A nanobody against a CdiI immunity protein domain

The target is a CdiI immunity protein domain-containing protein from Polyangiaceae.

Target sequence: MVKTQLAAIRRLCADLGLPEGGPYTQDWAYELPEEFRSEAHFYRYVDAYQNAAYGDLERQVLVELTLDVVNDLMQRDGGTGEAAWSTLATVIRRHPGLHRDQVEYWASFDADLEDAFTLTPLVRELWNELYGA

Starting nanobody, numbered sequentially along the chain: EVQLVESGGGLVQAGGSLRLSCVASGIDIEDDIMAWYRQPPGNERDWVATIVGKKLTYADSVKGRFTVSRDNAKNTLYLQMNSLEPEDTATYYCWDLNDFIWGQGTLVTVSS

Predicted structure:
């Protein structure tokens, strides 16, 4: 599992011109430099998600990356972050089974909101919509 | 059956204006998240603008010059492009996120 995820990350880095990280990289998406976490790059990653040549692992990596980027955007500019979140939520709704673990992680149900992600209240709403009923 | 069809592209001088249309058939675009992307010759496709509900977001390179609008009665998305620059030369694509479909594209060429 870890080896196949690394292969998906490498493929996306090659295709999108992103740095792969070094031997001490613990969280590739979180550790991407700021220049790759912009609003324009978010929409570039959403476009990449549509690529029919990508499989489940590439799509999972892209959702992890876009969750990190949208969380950043929400912290900086709520209007930009809100539009990006609506877009990302629609992407996740396309394949809810594929992204269930990612939505659960960001929902952070074991944490108080003060210790959770900026996105957590919105992710909890999405989780309830997709998996709670 | 289900398609998006862009039109309104063409040759225009720098400083000029064009309005692109994206007509949807087989689907209803009301309340869909929709976007414009463009692909310059020999380059990757770049994001231009997105409409989410009543919210409009634009790439920095087009802010103040381009405007997105939607006419639900005509099932059409528009891109008004003003103050065109040679760097705006590209094939412009309409995209419907909710239905995961792209148009065929319309070419805009901006001459100096």
């Amino acid at each position: 599992m870890v080896k196949t995820q690394l292969a998906a990350i490498r493929r996306l880095c090659a295709d999108l011109g992103l740095p792969e990280g070094g031997p001490y990289t613990q969280d590739w998406a979180y550790e991407l430099p700021e220049e790759f976490r912009s609003e324009a790059h978010f929409y570039r990653y959403v476009d990449a998600y549509q690529n029919a040549a990508y499989g489940d692992l590439e799509r999972q990596v892209l959702v992890e990356l876009t969750l990190d980027v949208v969380n950043d955007l929400m912290q900086r500019d709520g209007g930009t972050g809100e539009a990006a979140w609506s877009t990302l939520a629609t992407v996740i709704r396309r394949h809810p089974g594929l992204h269930r673990d990612q939505v659960e992680y960001w929902a952070s149900f074991d944490a108080d909101l003060e210790d959770a992600f900026t996105l957590t209240p919105l992710v909890r709403e999405l989780w309830n919509e997709l998996y709670g009923a | 059956e289900v398609q998006l069809v862009e039109s309104g592209g063409g040759l225009v001088q720098a400083g000029g204006s064009l309005r692109l249309s994206c007509v949807a058939s087989g689907i209803d675009i009301e309340d869909d998240i929709m976007a414009w992307y463009r692909q310059p010759p020999g380059n990757e496709r770049d994001w231009v603008a997105t409409i989410v509900g009543k919210k409009l977001t634009y790439a920095d390179s087009v802010k103040g010059r381009f405007t997105v609008s939607r006419d639900n009665a005509k099932n059409t998305l528009y891109l008004q492009m003003n103050s065109l620059e040679p760097e705006d030369t590209a094939t412009y694509y309409c995209w419907d996120l909710n239905d995961f479909i792209w148009g065929q594209g319309t070419l805009v060429t901006v001459s100096s």

All structures and outcomes here come from computation, and none has been measured in an experiment.

The first mutant is Ile33Val/Thr50Arg. The binder's Ile33, in CDR1, rests against target Ser86, and its Thr50, in CDR2, against target Tyr43. The change seems to hurt predicted binding badly, and the starting sequence remains the working design. No reliable binding pose emerges. A long, charged arginine may not fit beside Tyr43, or valine may offer too little surface, but the two effects cannot be separated.

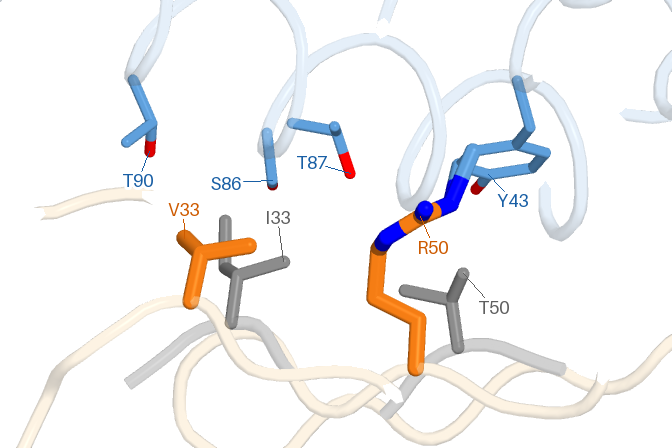
Ile33Val/Thr50Arg near target Tyr43, Ser86, Thr87 and Thr90, with old side chains gray, new ones orange and target residues blue. Dashes in these pictures mark polar contacts in a single prediction; a bond that most other predictions lack is treated as absent in the text.

Val52Phe alters a CDR2 residue that lies against target Ala83. Compared with the working design, the computed outcome is strongly negative for binding. The mutant cannot be placed on the target with confidence. Alanine lets a partner come close to its helix, and a space that suits valine probably cannot hold a phenyl ring.

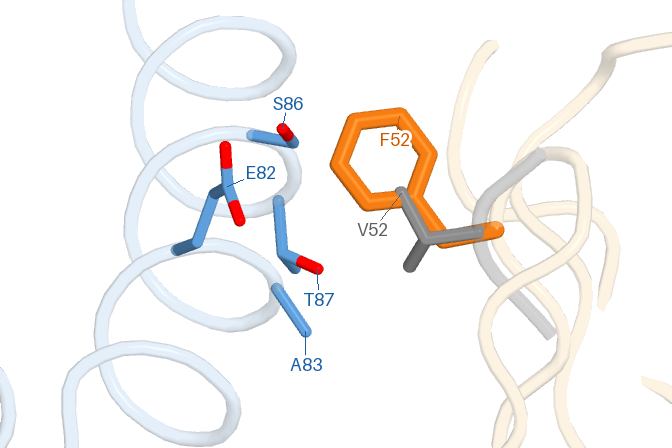
Val52Phe laid onto the earlier design's pose, with target Glu82, Ala83, Ser86 and Thr87.

Thr57Pro, also in CDR2, replaces a threonine that only grazes target Glu39, Tyr43 and Ala83. The prediction is that it leaves the binder holding the target more tightly, and it enters the working design. Pro57 packs against Tyr43, and the binder's Lys55 gains a contact with Ala83. Proline pairs well with aromatic rings and restricts the backbone, so it may both supply a compact nonpolar surface and steady the loop.

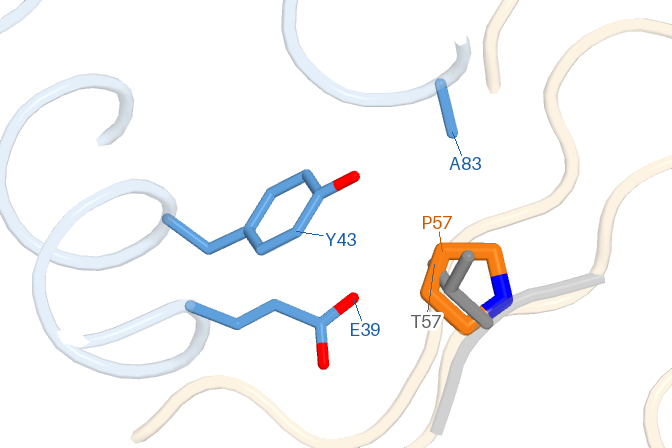
Thr57Pro with target Glu39, Tyr43 and Ala83.

Trp95Val/Leu97Asn changes two CDR3 residues. Trp95 lies on target Val46 and Gln50, and Leu97 on target Thr87, Thr90 and Val91. As a result of these replacements, much predicted affinity is lost, and the mutant is set aside. Val95 makes no lasting contact and Asn97 merely brushes the two threonines, although the binder's Phe100 picks up target Val91. The likely cost is lost nonpolar packing, in unknown shares between the two positions.

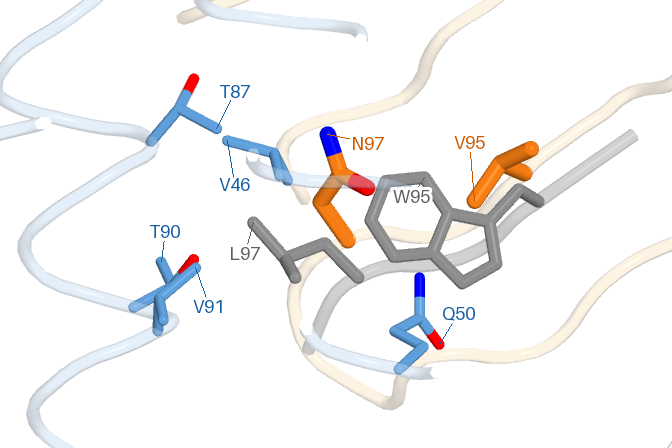
Trp95Val/Leu97Asn with target Val46, Gln50, Thr87, Thr90 and Val91.

Ile33Trp replaces a side chain that, in the working design, only skims target Ser86, Thr87 and Thr90. Relative to that design, the mutant is predicted to be a far poorer binder. No dependable pose is found. Light contact need not mean spare room, and the indole may be too large to sit against this helix.

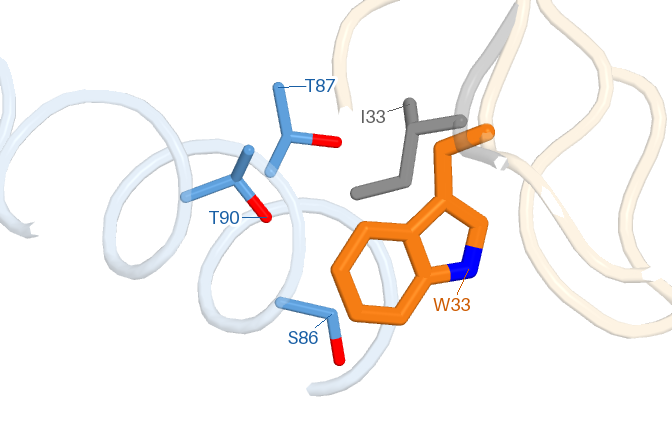
Ile33Trp with target Ser86, Thr87 and Thr90.

Asp28Ile changes a CDR1 residue with no steady hold on the target. The replacement is roughly neutral with respect to predicted affinity and is not kept. Ile28 is no more engaged than the aspartate. Elsewhere, the binder's Ile33 meets target Thr90 and its Asn98 forms a backbone hydrogen bond with target Arg94, without evident benefit. A hydrophobic side chain presumably adds little where it has nothing to cover.

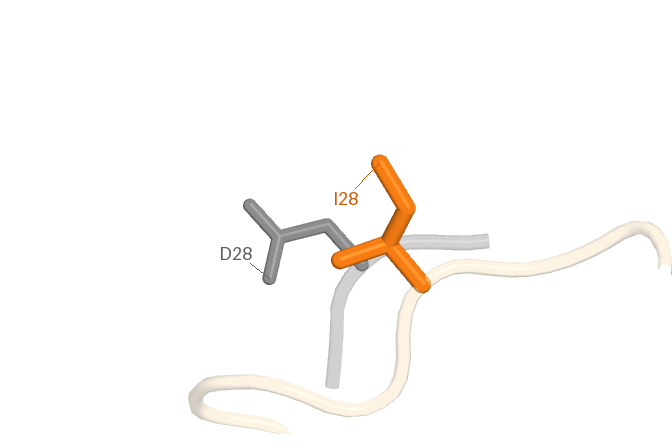
Asp28Ile, with no target residue close enough to be drawn.

Ile33Tyr returns to the isoleucine at the edge of target Ser86, Thr87 and Thr90. This change seems to be very harmful to modelled binding, and Ile33 stays. The complex again has no convincing pose. Tyrosine's hydroxyl could in principle bond to these residues, but the shared result with tryptophan suggests that an aromatic ring is too bulky here.

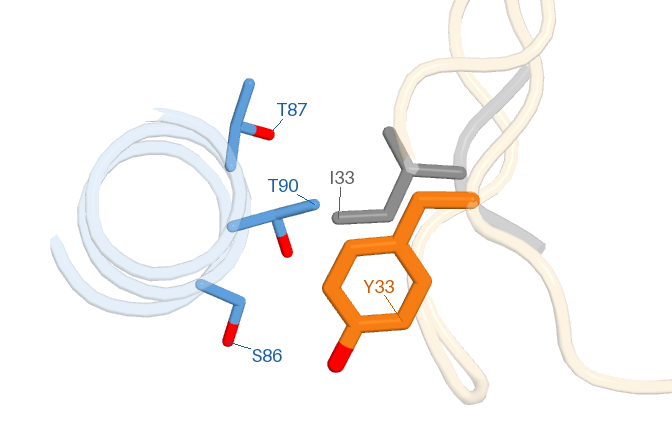
Ile33Tyr with target Ser86, Thr87 and Thr90.

Pro57Ile replaces the proline that sits against target Tyr43. The computed outcome is negative for binding, so proline is retained. Ile57 packs on target Glu39 and Ala83 instead of Tyr43. The binder's Lys55 loses Ala83, while its Phe100 gains target Tyr49. Nonpolar character alone appears insufficient, and proline's shape or backbone restraint probably matters.

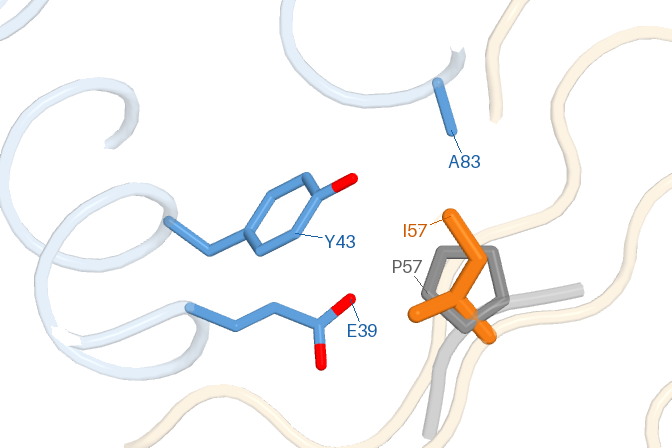
Pro57Ile with target Glu39, Tyr43 and Ala83.

Pro57Phe puts an aromatic residue at the same contact with target Tyr43. By prediction, it leaves the binder attached far less tightly than the working design. No trustworthy pose remains. Although two aromatic rings can stack, the order of proline, then isoleucine, then phenylalanine is consistent with a tight site that favors a compact residue.

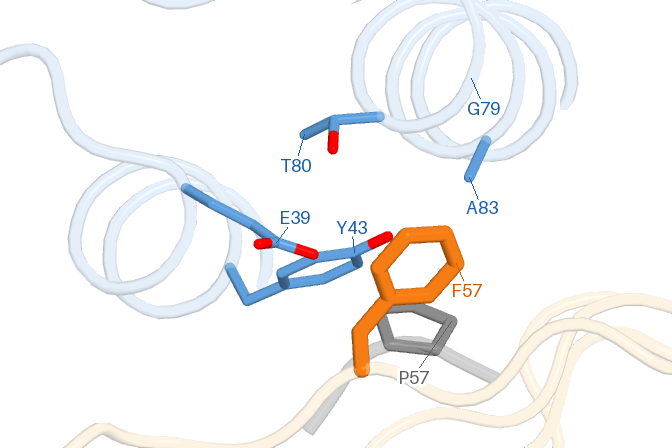
Pro57Phe with target Glu39, Tyr43, Gly79, Thr80 and Ala83.

Leu97Ile exchanges the CDR3 leucine lying on target Thr87, Thr90 and Val91 for its isomer. As a result, predicted affinity is gained, and Ile97 joins Pro57 in the working design. Ile97 itself packs only on Thr87, but its neighbors do more. The binder's Trp95 adds target Asp47, and its Asn98 packs on Thr90 and makes a backbone hydrogen bond with target Arg94. Branching closer to the backbone may seat the whole loop better. The hydrogen bond is unlikely to be the full explanation, since it also appears with Asp28Ile.

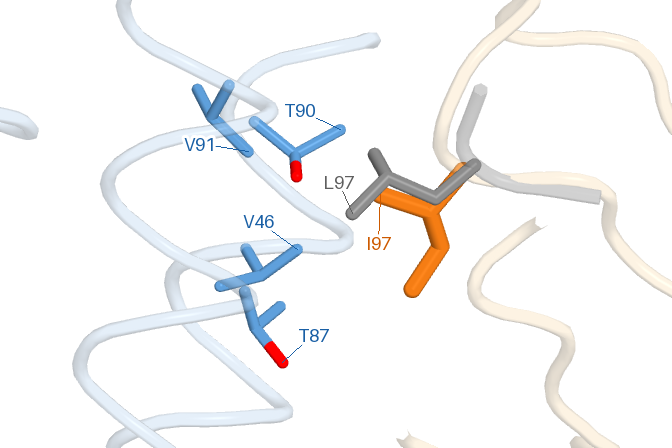
Leu97Ile with target Val46, Thr87, Thr90 and Val91.

Trp95Gln/Ile97Thr replaces the tryptophan spanning target Val46, Asp47 and Gln50, together with the isoleucine on target Thr87. Relative to the working design, this makes a much poorer binder in the model, and both replacements are dropped. The mutant has no well-defined pose. Threonine preserves isoleucine's branching, but both new side chains are smaller and more polar. As with Trp95Val/Leu97Asn, the result suggests that this pair of positions must supply nonpolar bulk.

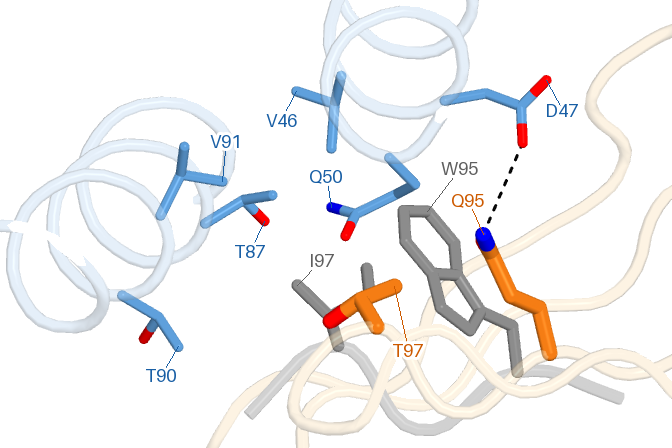
Trp95Gln/Ile97Thr with target Val46, Asp47, Gln50, Thr87, Thr90 and Val91.

In Ile33Leu/Lys55Leu, the outgoing isoleucine touches target Thr87 and the outgoing CDR2 lysine lies along target Gly79 and Ala83. The double replacement sharply reduces predicted affinity and is not adopted. The nanobody docks differently. Leu33 now meets target Tyr43 and Asp47, while Leu55 packs on target Gln50 and Arg94 and forms a backbone hydrogen bond with Gln50. These contacts belong to another arrangement and cannot count as additions. Either the altered branching or the lost charge could have undermined the original pose.

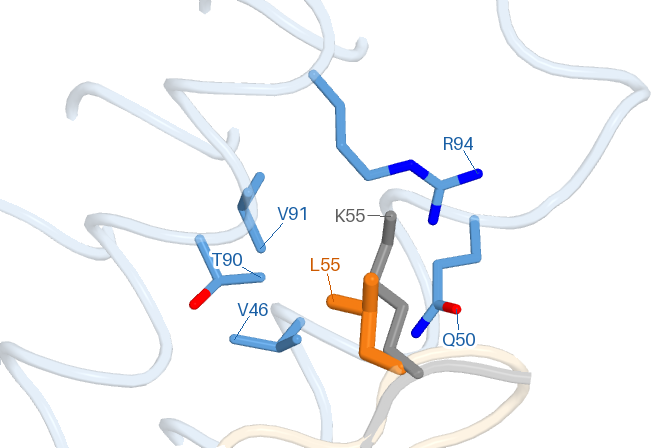
Lys55Leu, with the old binder laid onto the new pose, near target Val46, Gln50, Thr90, Val91 and Arg94.

Asp32His/Lys54Glu changes one residue in CDR1 and one in CDR2, neither in steady contact with the target. The change seems to help predicted binding, and both replacements pass into the working design. His32 and Glu54 also stay clear of the target, so contacts do not explain the gain. An effect on loop shape or charge distribution is possible, and neither replacement can be credited alone.

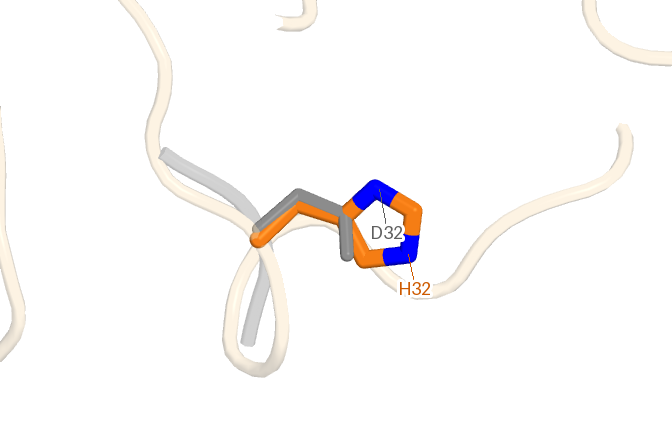
Asp32His, with no target residue close enough to be drawn.

Phe100His alters the CDR3 ring that nestles among target Tyr49, Gln50, Val91 and Arg94. The computed outcome is heavily negative for binding, and phenylalanine stays. His100 hydrogen-bonds to Gln50 and packs on Gln50 and Arg94, but no longer reaches Tyr49 or Val91. In the binder's framework, Tyr37 loses its packing on target Tyr43, and Trp102 loses both its packing on target Asp47 and its hydrogen bond to Gln50. The smaller, more polar ring probably fills the site poorly and loosens the neighboring interface, a cost its hydrogen bond does not repay.

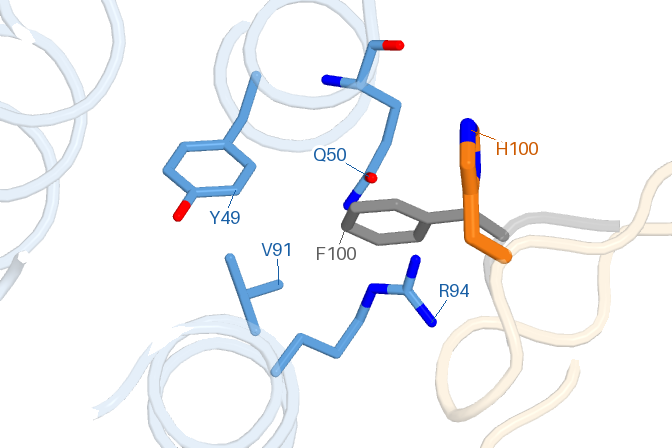
Phe100His with target Tyr49, Gln50, Val91 and Arg94.

Pro57Lys/Phe100Tyr changes the proline, which by now rests on target Ala83, and the same phenylalanine among target Tyr49, Gln50, Val91 and Arg94. The pair is expected to leave the binder holding on far more weakly, and it is discarded. No pose is predicted with confidence. Lysine removes proline's compact ring, while tyrosine may force a hydroxyl into a snug site. Because position 57 is already sensitive, the mutant does not show whether Tyr100 alone would be tolerated.

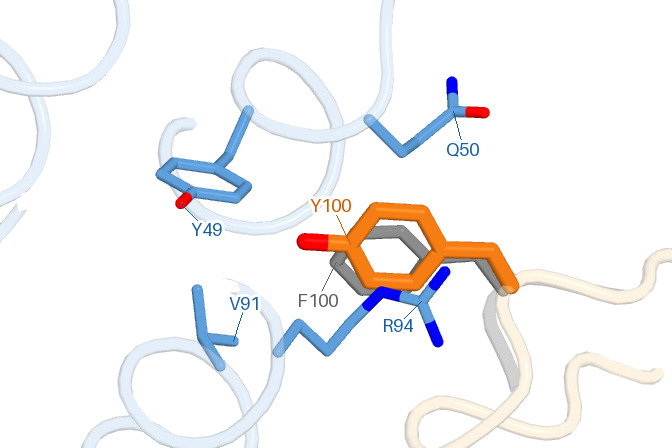
Phe100Tyr laid onto the earlier design's pose, with target Tyr49, Gln50, Val91 and Arg94.

Asp99Glu lengthens an acidic CDR3 residue that has only slight contact with target Arg94. As a result, predicted affinity is neither appreciably gained nor lost, and aspartate is retained. Glu99 remains just as marginal, and the binder's Tyr37 loses its packing on target Tyr43. The extra methylene yields no salt bridge, which suggests that reach alone is not what keeps the charges apart.

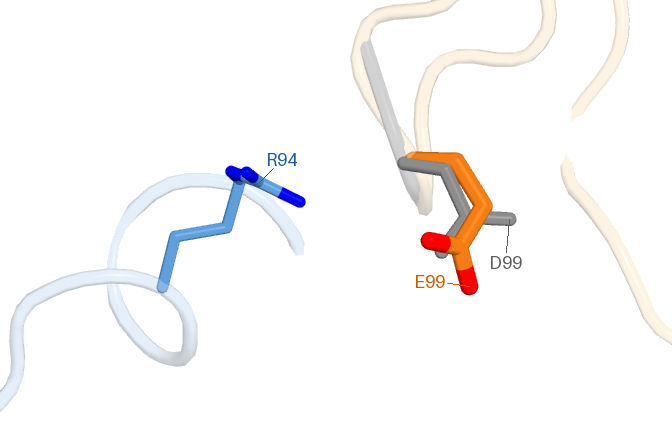
Asp99Glu with target Arg94.

The best design overall is Asp32His/Lys54Glu/Thr57Pro/Leu97Ile. It is predicted to bind far better than the starting nanobody, and its interface is modelled with confidence.

Final sequence: EVQLVESGGGLVQAGGSLRLSCVASGIDIEDHIMAWYRQPPGNERDWVATIVGEKLPYADSVKGRFTVSRDNAKNTLYLQMNSLEPEDTATYYCWDINDFIWGQGTLVTVSS

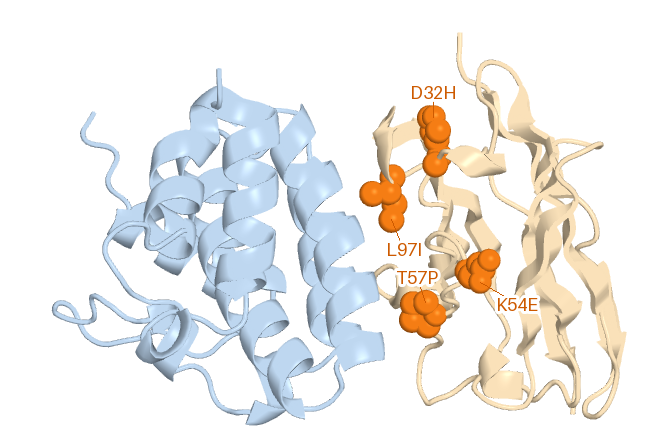
The whole final complex, with the target pale blue, the binder pale orange and the side chains that differ from the start shown as orange spheres.

On this helical face of the target, the predictions favor closely fitted nonpolar side chains. In CDR3, they favor Trp95 across target Val46, Asp47 and Gln50, Ile97 on target Thr87, and Phe100 among target Tyr49, Gln50, Val91 and Arg94. The binder's Asn98 supports these by packing on target Thr90 and making a backbone hydrogen bond with Arg94. Compact residues are preferred in the other loops, with Ile33 against target Ser86 and Thr87, and Val52 and Pro57 against target Ala83. The binder's Thr50 rests on target Tyr43, and its Lys55 packs on Ala83 and forms a salt bridge with target Glu82.

The framework carries the rest of the modelled interface, although no mutant tests it. The binder's Glu44 and Arg45 form salt bridges with target Arg44 and Asp47, respectively, and its Trp47 covers target Glu39, Ala40 and Tyr43. Its Tyr37 and Trp102 both pack on target Asp47 and hydrogen-bond, respectively, to the backbone of Tyr43 and to Gln50.

The predictions argue against aromatic rings at binder positions 33, 52 and 57, against making 95 and 97 smaller and more polar together, and against trading the packing of Phe100 for a hydrogen bond. They are indifferent to the replacements tried at 28 and 99, and favor His32 with Glu54 for reasons the contacts leave open.